The binder covers a largely helical surface of a phage tail assembly protein, where hydrophobic side chains lie among charged and polar ones beside a loop near the C-terminus. It is a nanobody, numbered sequentially along its chain, as is the target. All structures and binding outcomes here are predictions from modeled interfaces, not measurements.

Target sequence: MESLLDSMTITLSRPFIIKGESCDTITIREPKLRDRIMFSNDKSGLEERTATMLARLANLEREDLYALPACDYDQIEAAFNELVKHPKDRHQI

Starting nanobody: DVQLQASGGGSVQAGGSLRLSCVASQNLSRFSLLGWYRQVPGSQRERVALINPFGTTYAGSVEGRFTISRDNAKNSIYLQMNNLKPEDSAVYYCRAVGRRVYWGQGTQVTVSS

Here is the predicted structure of the unmutated complex.
Amino acid sequence: MESLLDSMTITLSRPFIIKGESCDTITIREPKLRDRIMFSNDKSGLEERTATMLARLANLEREDLYALPACDYDQIEAAFNELVKHPKDRHQI
Amino acid sequence: DVQLQASGGGSVQAGGSLRLSCVASQNLSRFSLLGWYRQVPGSQRERVALINPFGTTYAGSVEGRFTISRDNAKNSIYLQMNNLKPEDSAVYYCRAVGRRVYWGQGTQVTVSS
Repeated sequence: MESLLDSMTITLSRPFIIKGESCDTITIREPKLRDRIMFSNDKSGLEERTATMLARLANLEREDLYALPACDYDQIEAAFNELVKHPKDRHQI
Repeated sequence: DVQLQASGGGSVQAGGSLRLSCVASQNLSRFSLLGWYRQVPGSQRERVALINPFGTTYAGSVEGRFTISRDNAKNSIYLQMNNLKPEDSAVYYCRAVGRRVYWGQGTQVTVSS
């Protein structure tokens, strides 16, 4: 897994079609204050709220995340878990 | 590796309360995404309550009755369940997201009318 100061890239378990293009990776950016505010204002249901936030961080549509194998979605959650930490405290996933 | 041990389930009459506990084998402060899920036989496991760095979120069916919390000093995640209803009967699982996803083994909650 490749990690930068402001993002993490996960390797998908298998190629997947996203926005009409075959992809081997997804990049998740570091959340910003705006992302916390948007999450706070999001009144959708429990399942949708988290997926909406993660899709925004990955520059994807929520439906793209819904179509991923669970193991790949779990990696996106793990990347988010690290990106909310100070960069010096992050672990490679 | 990380293990999660869930406990606190049991049988209770409708209107009653239970407090579920989930103890992590490692420092809980390493986990930013925590939750409680439940499953009835023959159905998919559903989310009940989540904690992330931006706040808590509850399923509509439990909002106002259930409270998720964490205690990093005790490496524990809790679910306080008040005003229980028969439809809350399920096996409850804790979940923590760290370098990967970890699940507890589950604890049975049974609510009788």

The first mutant carries Y58R in CDR2, where the tyrosine only grazes target L46. The replacement leaves the predicted hold on the target much looser than that of the starting design. No reliable pose emerges, and so slight an original contact does not explain the loss.

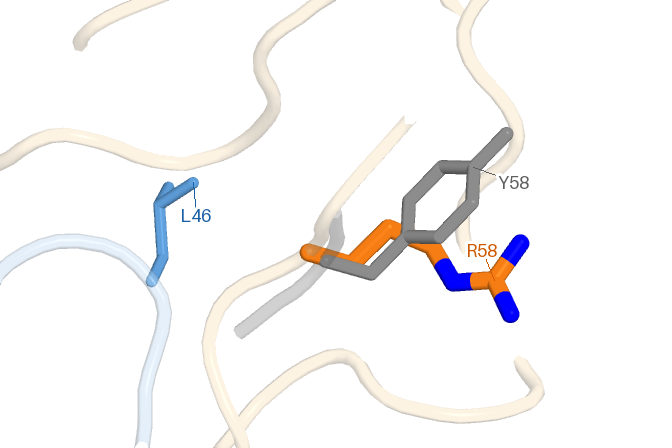
Y58R near target L46, with the old side chain in gray, the new one in orange and target residues in blue. The close-ups each come from a single predicted structure, whose polar contacts are dashed; a bond that most other predictions lack is treated as absent in the text.

The next mutant combines T57S, V97I and G98S. In CDR2, T57 packs against target L46 and hydrogen-bonds to R49; in CDR3, V97 rests on target E77 and A78, and G98 skims A78, N81 and E82. Predicted binding is down against the starting design. The complex cannot be modeled with confidence, and no single replacement can be blamed.

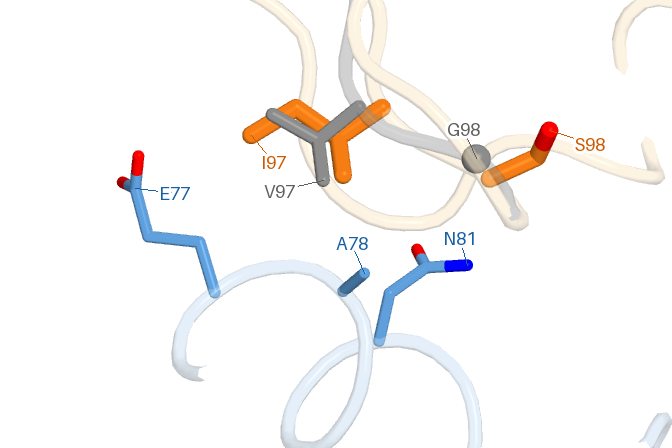
V97I and G98S with target E77, A78 and N81.

R95Y replaces a CDR3 arginine that forms salt bridges with target D74 and E77. With it, the predicted hold loosens sharply, and the pose becomes uncertain. Tyrosine offers these carboxylates no positive charge, which probably accounts for the loss.

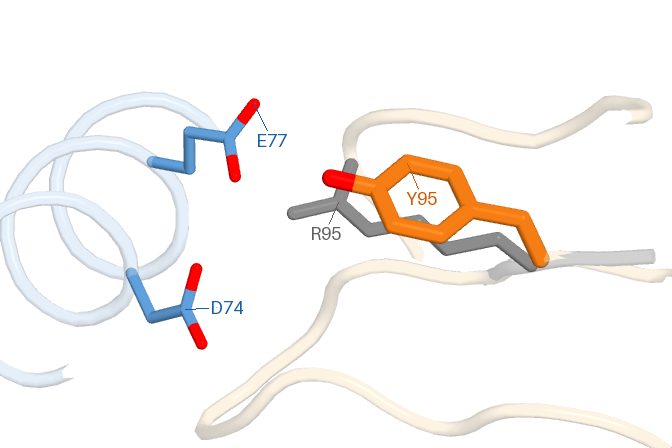
R95Y, overlaid on the earlier design's pose, with target D74 and E77.

R99L changes a CDR3 arginine that lies against target H91. Predicted binding improves, and this mutant becomes the best design so far. Leucine keeps the H91 contact, suggesting that a shorter, uncharged side chain suits this loop better than a long, charged one.

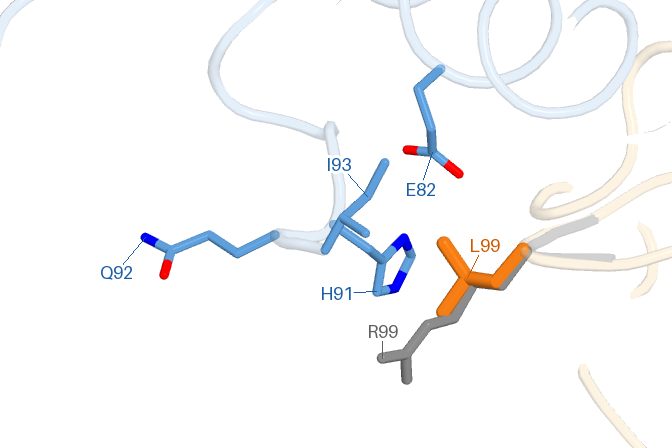
R99L with target E82, H91, Q92 and I93.

L33F, L50Q and G55Y come together. Binder L33, in CDR1, packs on target E77 and F80, binder L50 meets target L46, and binder G55 lies at the edge of target F39. The trio leaves the modeled hold far looser than in the best design so far, with no dependable pose. Crowding by the new rings or polarity beside target L46 could each contribute.

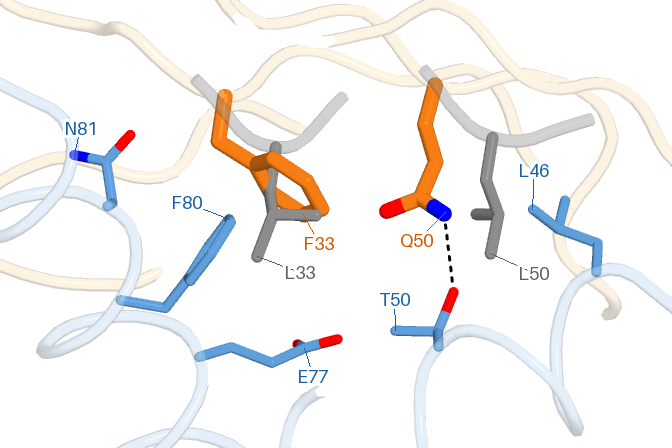
L33F and L50Q with target L46, T50, E77, F80 and N81.

S32N alters a CDR1 serine that packs against target N81 and hydrogen-bonds to it through both backbone and side chain. Predicted binding is up, and N32 is carried forward with L99. Asparagine keeps both bonds, adds one to the backbone of target N81 and reaches V84, so its longer amide side chain appears to fit this helix better.

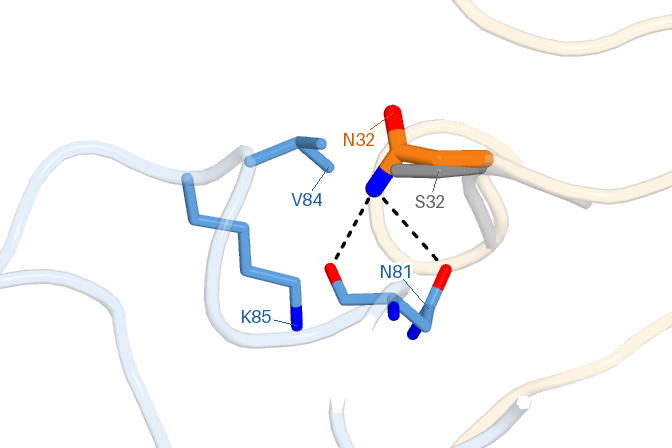
S32N with target N81, V84 and K85.

Another mutant joins N32S with L99S and R100T. N32 has the contacts just described, L99 now sits against target E82 and H91, and R100 has no steady partner. With these replacements, the computed hold loosens. S32 retains only its backbone bond and packing with target N81, S99 makes only glancing contacts, T100 stays clear of the target, and binder R30 loses its backbone bond to N81. The result agrees with the earlier preference for N32, though the other replacements may share the cost.

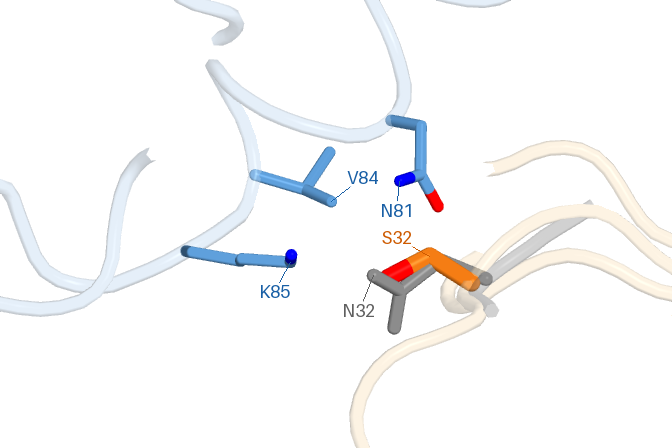
N32S with target N81, V84 and K85.

R30H is paired with L99V. R30, in CDR1, bonds through its backbone to target N81, while L99 packs on target E82 and H91. Predicted binding improves, and both replacements enter the best design so far. H30 keeps the backbone bond, and V99 trades target E82 for I93, a plausibly better partner for a hydrocarbon side chain. Binder L33 gains packing on target N81 as binder V97 loses a backbone bond to it. The credit cannot be divided between the two replacements.

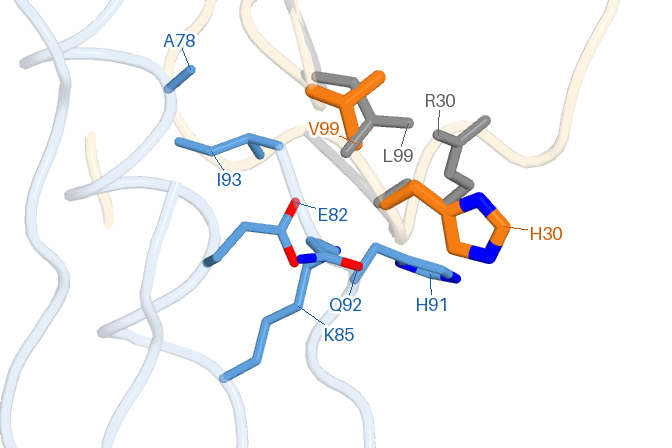
L99V and R30H with target A78, E82, K85, H91, Q92 and I93.

F31V, F54W and T57F form the next mutant. Binder F31 brushes target N81, F54 of CDR2 sits among target P31, R36, F39, M53 and F80, and T57 touches target L46 and R49, hydrogen-bonding to the latter. The set leaves the predicted hold looser. V31 remains peripheral, W54 adds target D35, and F57 packs on target F39 and R49 without the hydrogen bond. New polar contacts form elsewhere, but binder N52 leaves target F39 and binder T56 loses its backbone bond to R49. These mixed changes point to no single cause.

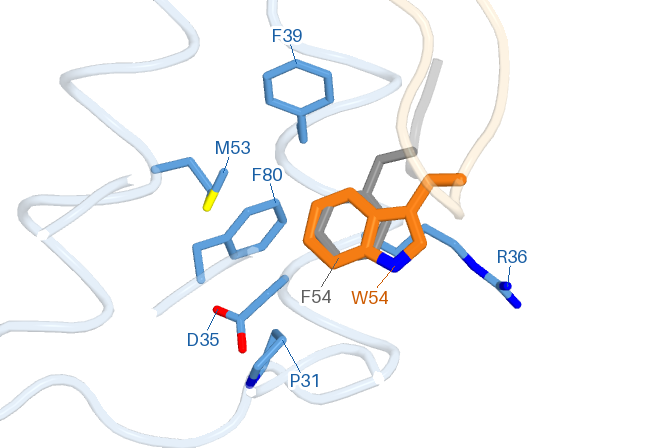
F54W with target P31, D35, R36, F39, M53 and F80.

L33D, F54Y and Y58W change the leucine on target E77, F80 and N81, the phenylalanine in the pocket around target F39, and the tyrosine near target L46. Modeled binding is down steeply, and no credible pose is found. An aspartate beside target E77 and F80 could bring both repulsion and buried charge, but its effect is not isolated.

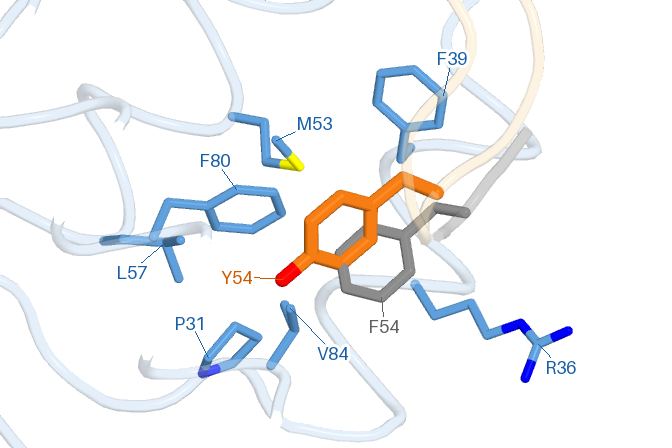
F54Y, overlaid on the earlier design's pose, with target P31, R36, F39, M53, F80 and neighbors.

F54W alone changes the ring held among target P31, R36, F39, M53 and F80. With it, the predicted hold is essentially unchanged, and the best design so far keeps F54. Tryptophan retains these partners and adds target D35, while binder V97 regains its backbone bond to target N81. The pocket seems to accept the larger ring without rewarding it.

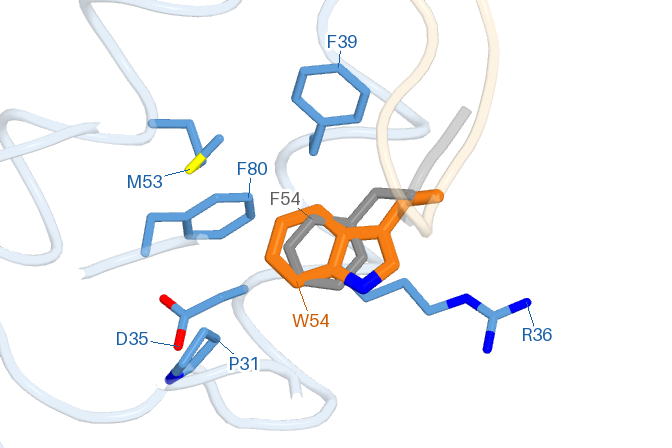
F54W with target P31, D35, R36, F39, M53 and F80.

L33Q, T57S and V99G replace residues that contact, respectively, target E77, F80 and N81; L46 and R49; and H91 and I93. Predicted binding deteriorates greatly. Q33 keeps only target E77, S57 scarcely reaches the target, and G99 exchanges its packing for a backbone bond to target E82. Binder H30 and N32 each lose a bond to target N81. This widespread loss of contact probably outweighs a few gains elsewhere.

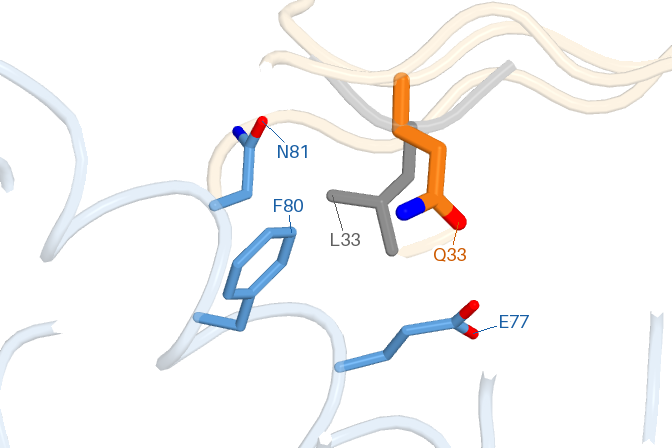
L33Q with target E77, F80 and N81.

R100G removes a CDR3 side chain that only grazes target A78. It leaves the computed hold looser than in the best design so far. G100 has no lasting target contact, and the contacts offer little explanation; an effect on the shape or flexibility of the loop is possible.

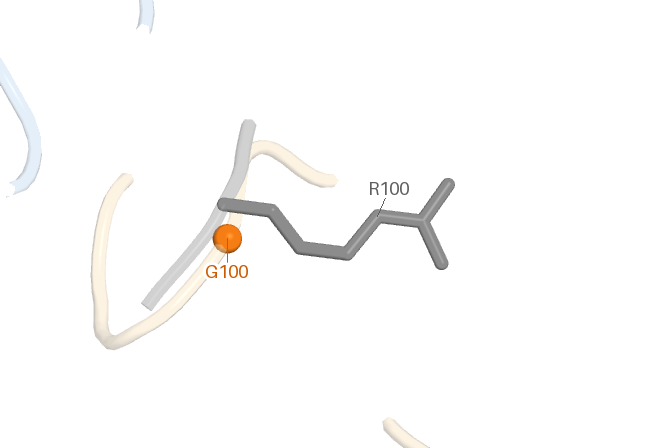
R100G, with no target residue close enough to be drawn.

N52L accompanies F54W and T57F, all in CDR2. N52 touches target F39, F54 fills the adjoining pocket, and T57 lies on target L46 and R49. Predicted binding is up, and all three are carried forward. L52 spans target F39 and F80, W54 packs on R36, F39, M53 and F80, and F57 also meets F39. Binder Y37 and R47 gain hydrogen bonds to target E47 and T50, and binder H30 settles against target H91, while binder N32 and L33 lose some contacts.

A hydrophobic cluster around the two target phenylalanines is a likely reason for the gain. W54 and F57 fare worse when accompanied by F31V instead, so the difference lies in gaining L52, keeping F31, or both.

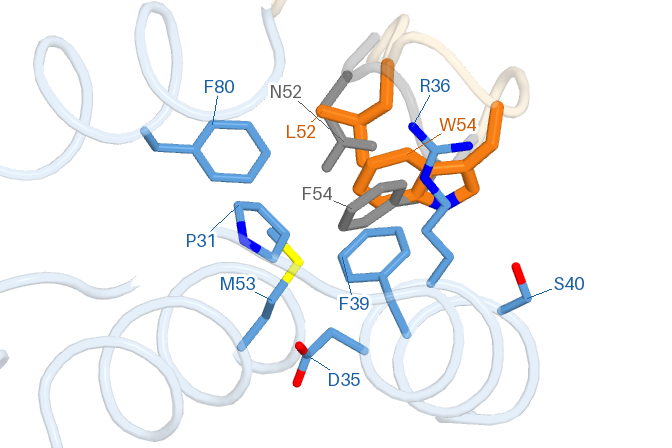
F54W and N52L with target R36, F39, M53, F80 and neighbors.

L52R changes the leucine spanning target F39 and F80. With it, the predicted hold loosens drastically, and the model yields no trustworthy pose. A long, charged side chain is probably hard to bury between these rings.

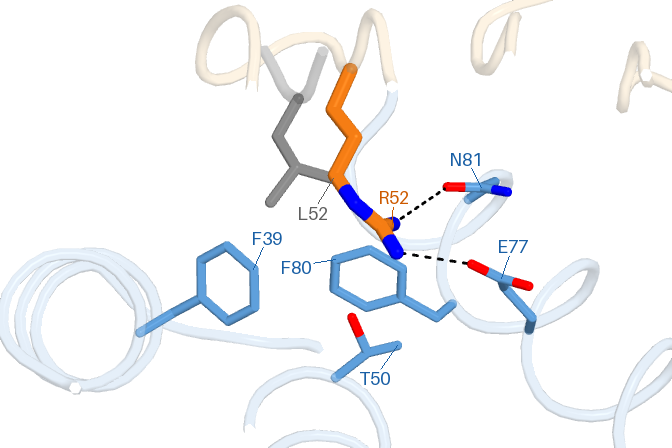
L52R with target F39, T50, E77, F80 and N81.

W54V, V99W and V101K alter the tryptophan in the target's F39 pocket, the valine on target H91 and I93, and the CDR3 valine on target D74. Modeled binding deteriorates severely, with no reliable placement of the binder. An underfilled pocket or crowding at the target loop may be responsible, but the effects cannot be separated.

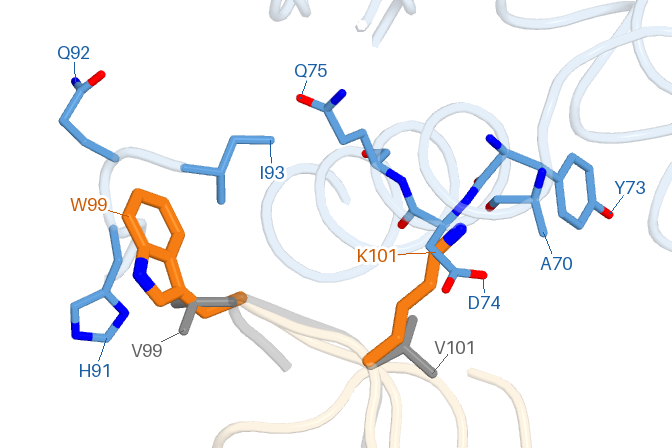
V99W and V101K, overlaid on the earlier design's pose, with target D74, H91, I93 and neighbors.

H30Q comes with A59Y. H30 packs on target H91 and bonds through its backbone to N81, while A59 hardly touches target L46. The pair leaves the predicted hold looser. Q30 keeps the bond but loses target H91, Y59 remains marginal, and binder V97 gains a backbone bond to target N81. The lost ring contact may matter, though A59Y could also contribute.

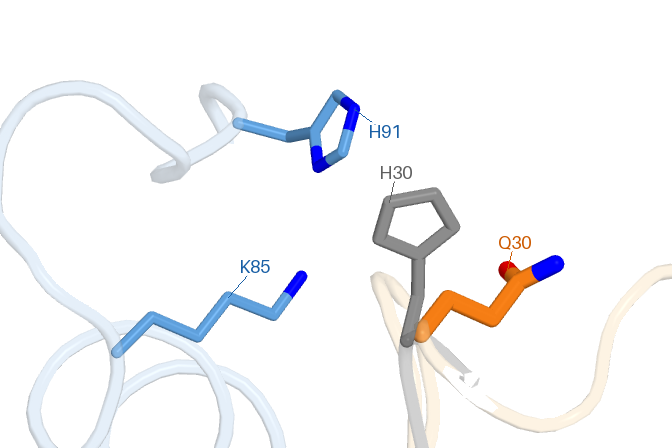
H30Q with target K85 and H91.

V99A shortens the side chain resting on target H91 and I93. Predicted binding is about flat, and V99 stays. A99 only skims target A78, and binder H30 also loses target H91, which suggests that packing on this loop contributes little.

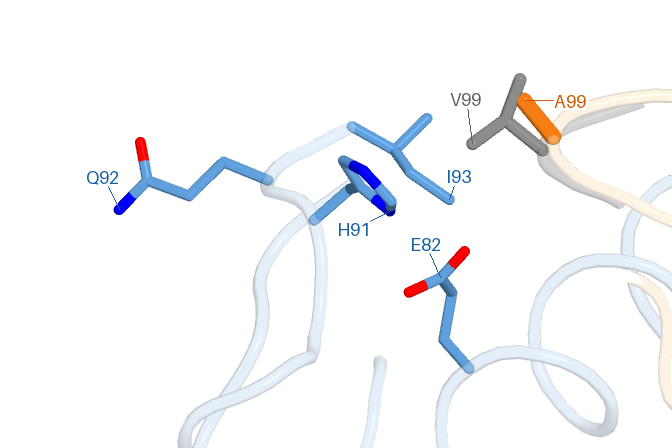
V99A with target E82, H91, Q92 and I93.

The best design overall carries R30H, S32N, N52L, F54W, T57F and R99V. It has a confidently modeled interface and is predicted to bind far better than the starting nanobody.

Final sequence: DVQLQASGGGSVQAGGSLRLSCVASQNLSHFNLLGWYRQVPGSQRERVALILPWGTFYAGSVEGRFTISRDNAKNSIYLQMNNLKPEDSAVYYCRAVGVRVYWGQGTQVTVSS

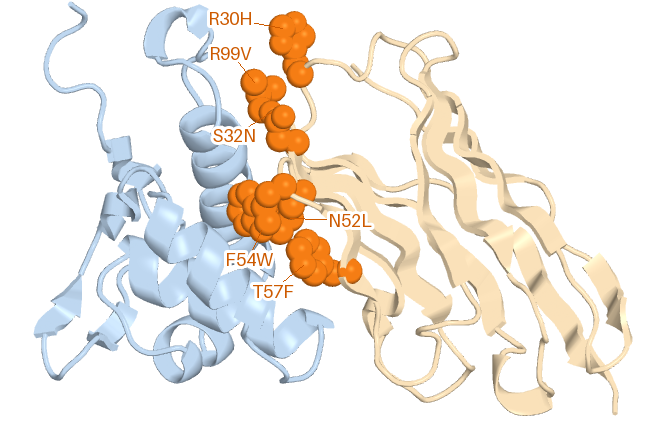
The final complex, with the target in pale blue, the binder in pale orange and side chains that differ from the start as orange spheres.

For this target, the predictions favor hydrophobic cover over target F39, M53 and F80, supplied by binder L33, L52, F57 and either aromatic ring, phenylalanine or tryptophan, at 54. They favor arginine at binder 95 opposite target D74 and E77, and asparagine at 32 beside target N81 and V84. Binder H30 also bonds to target N81, while framework Y37 and R47 engage target E47, although these two are never varied. Binder 99 suits a modest aliphatic side chain, with alanine serving about as well as valine.

The predictions argue against arginine at binder 52 or 58, tyrosine at 95 and glycine at 100, even though 58 and 100 have little direct contact with the target. Replacing L33 or shrinking the ring at 54 also looks unfavorable, but that evidence comes only from combined replacements.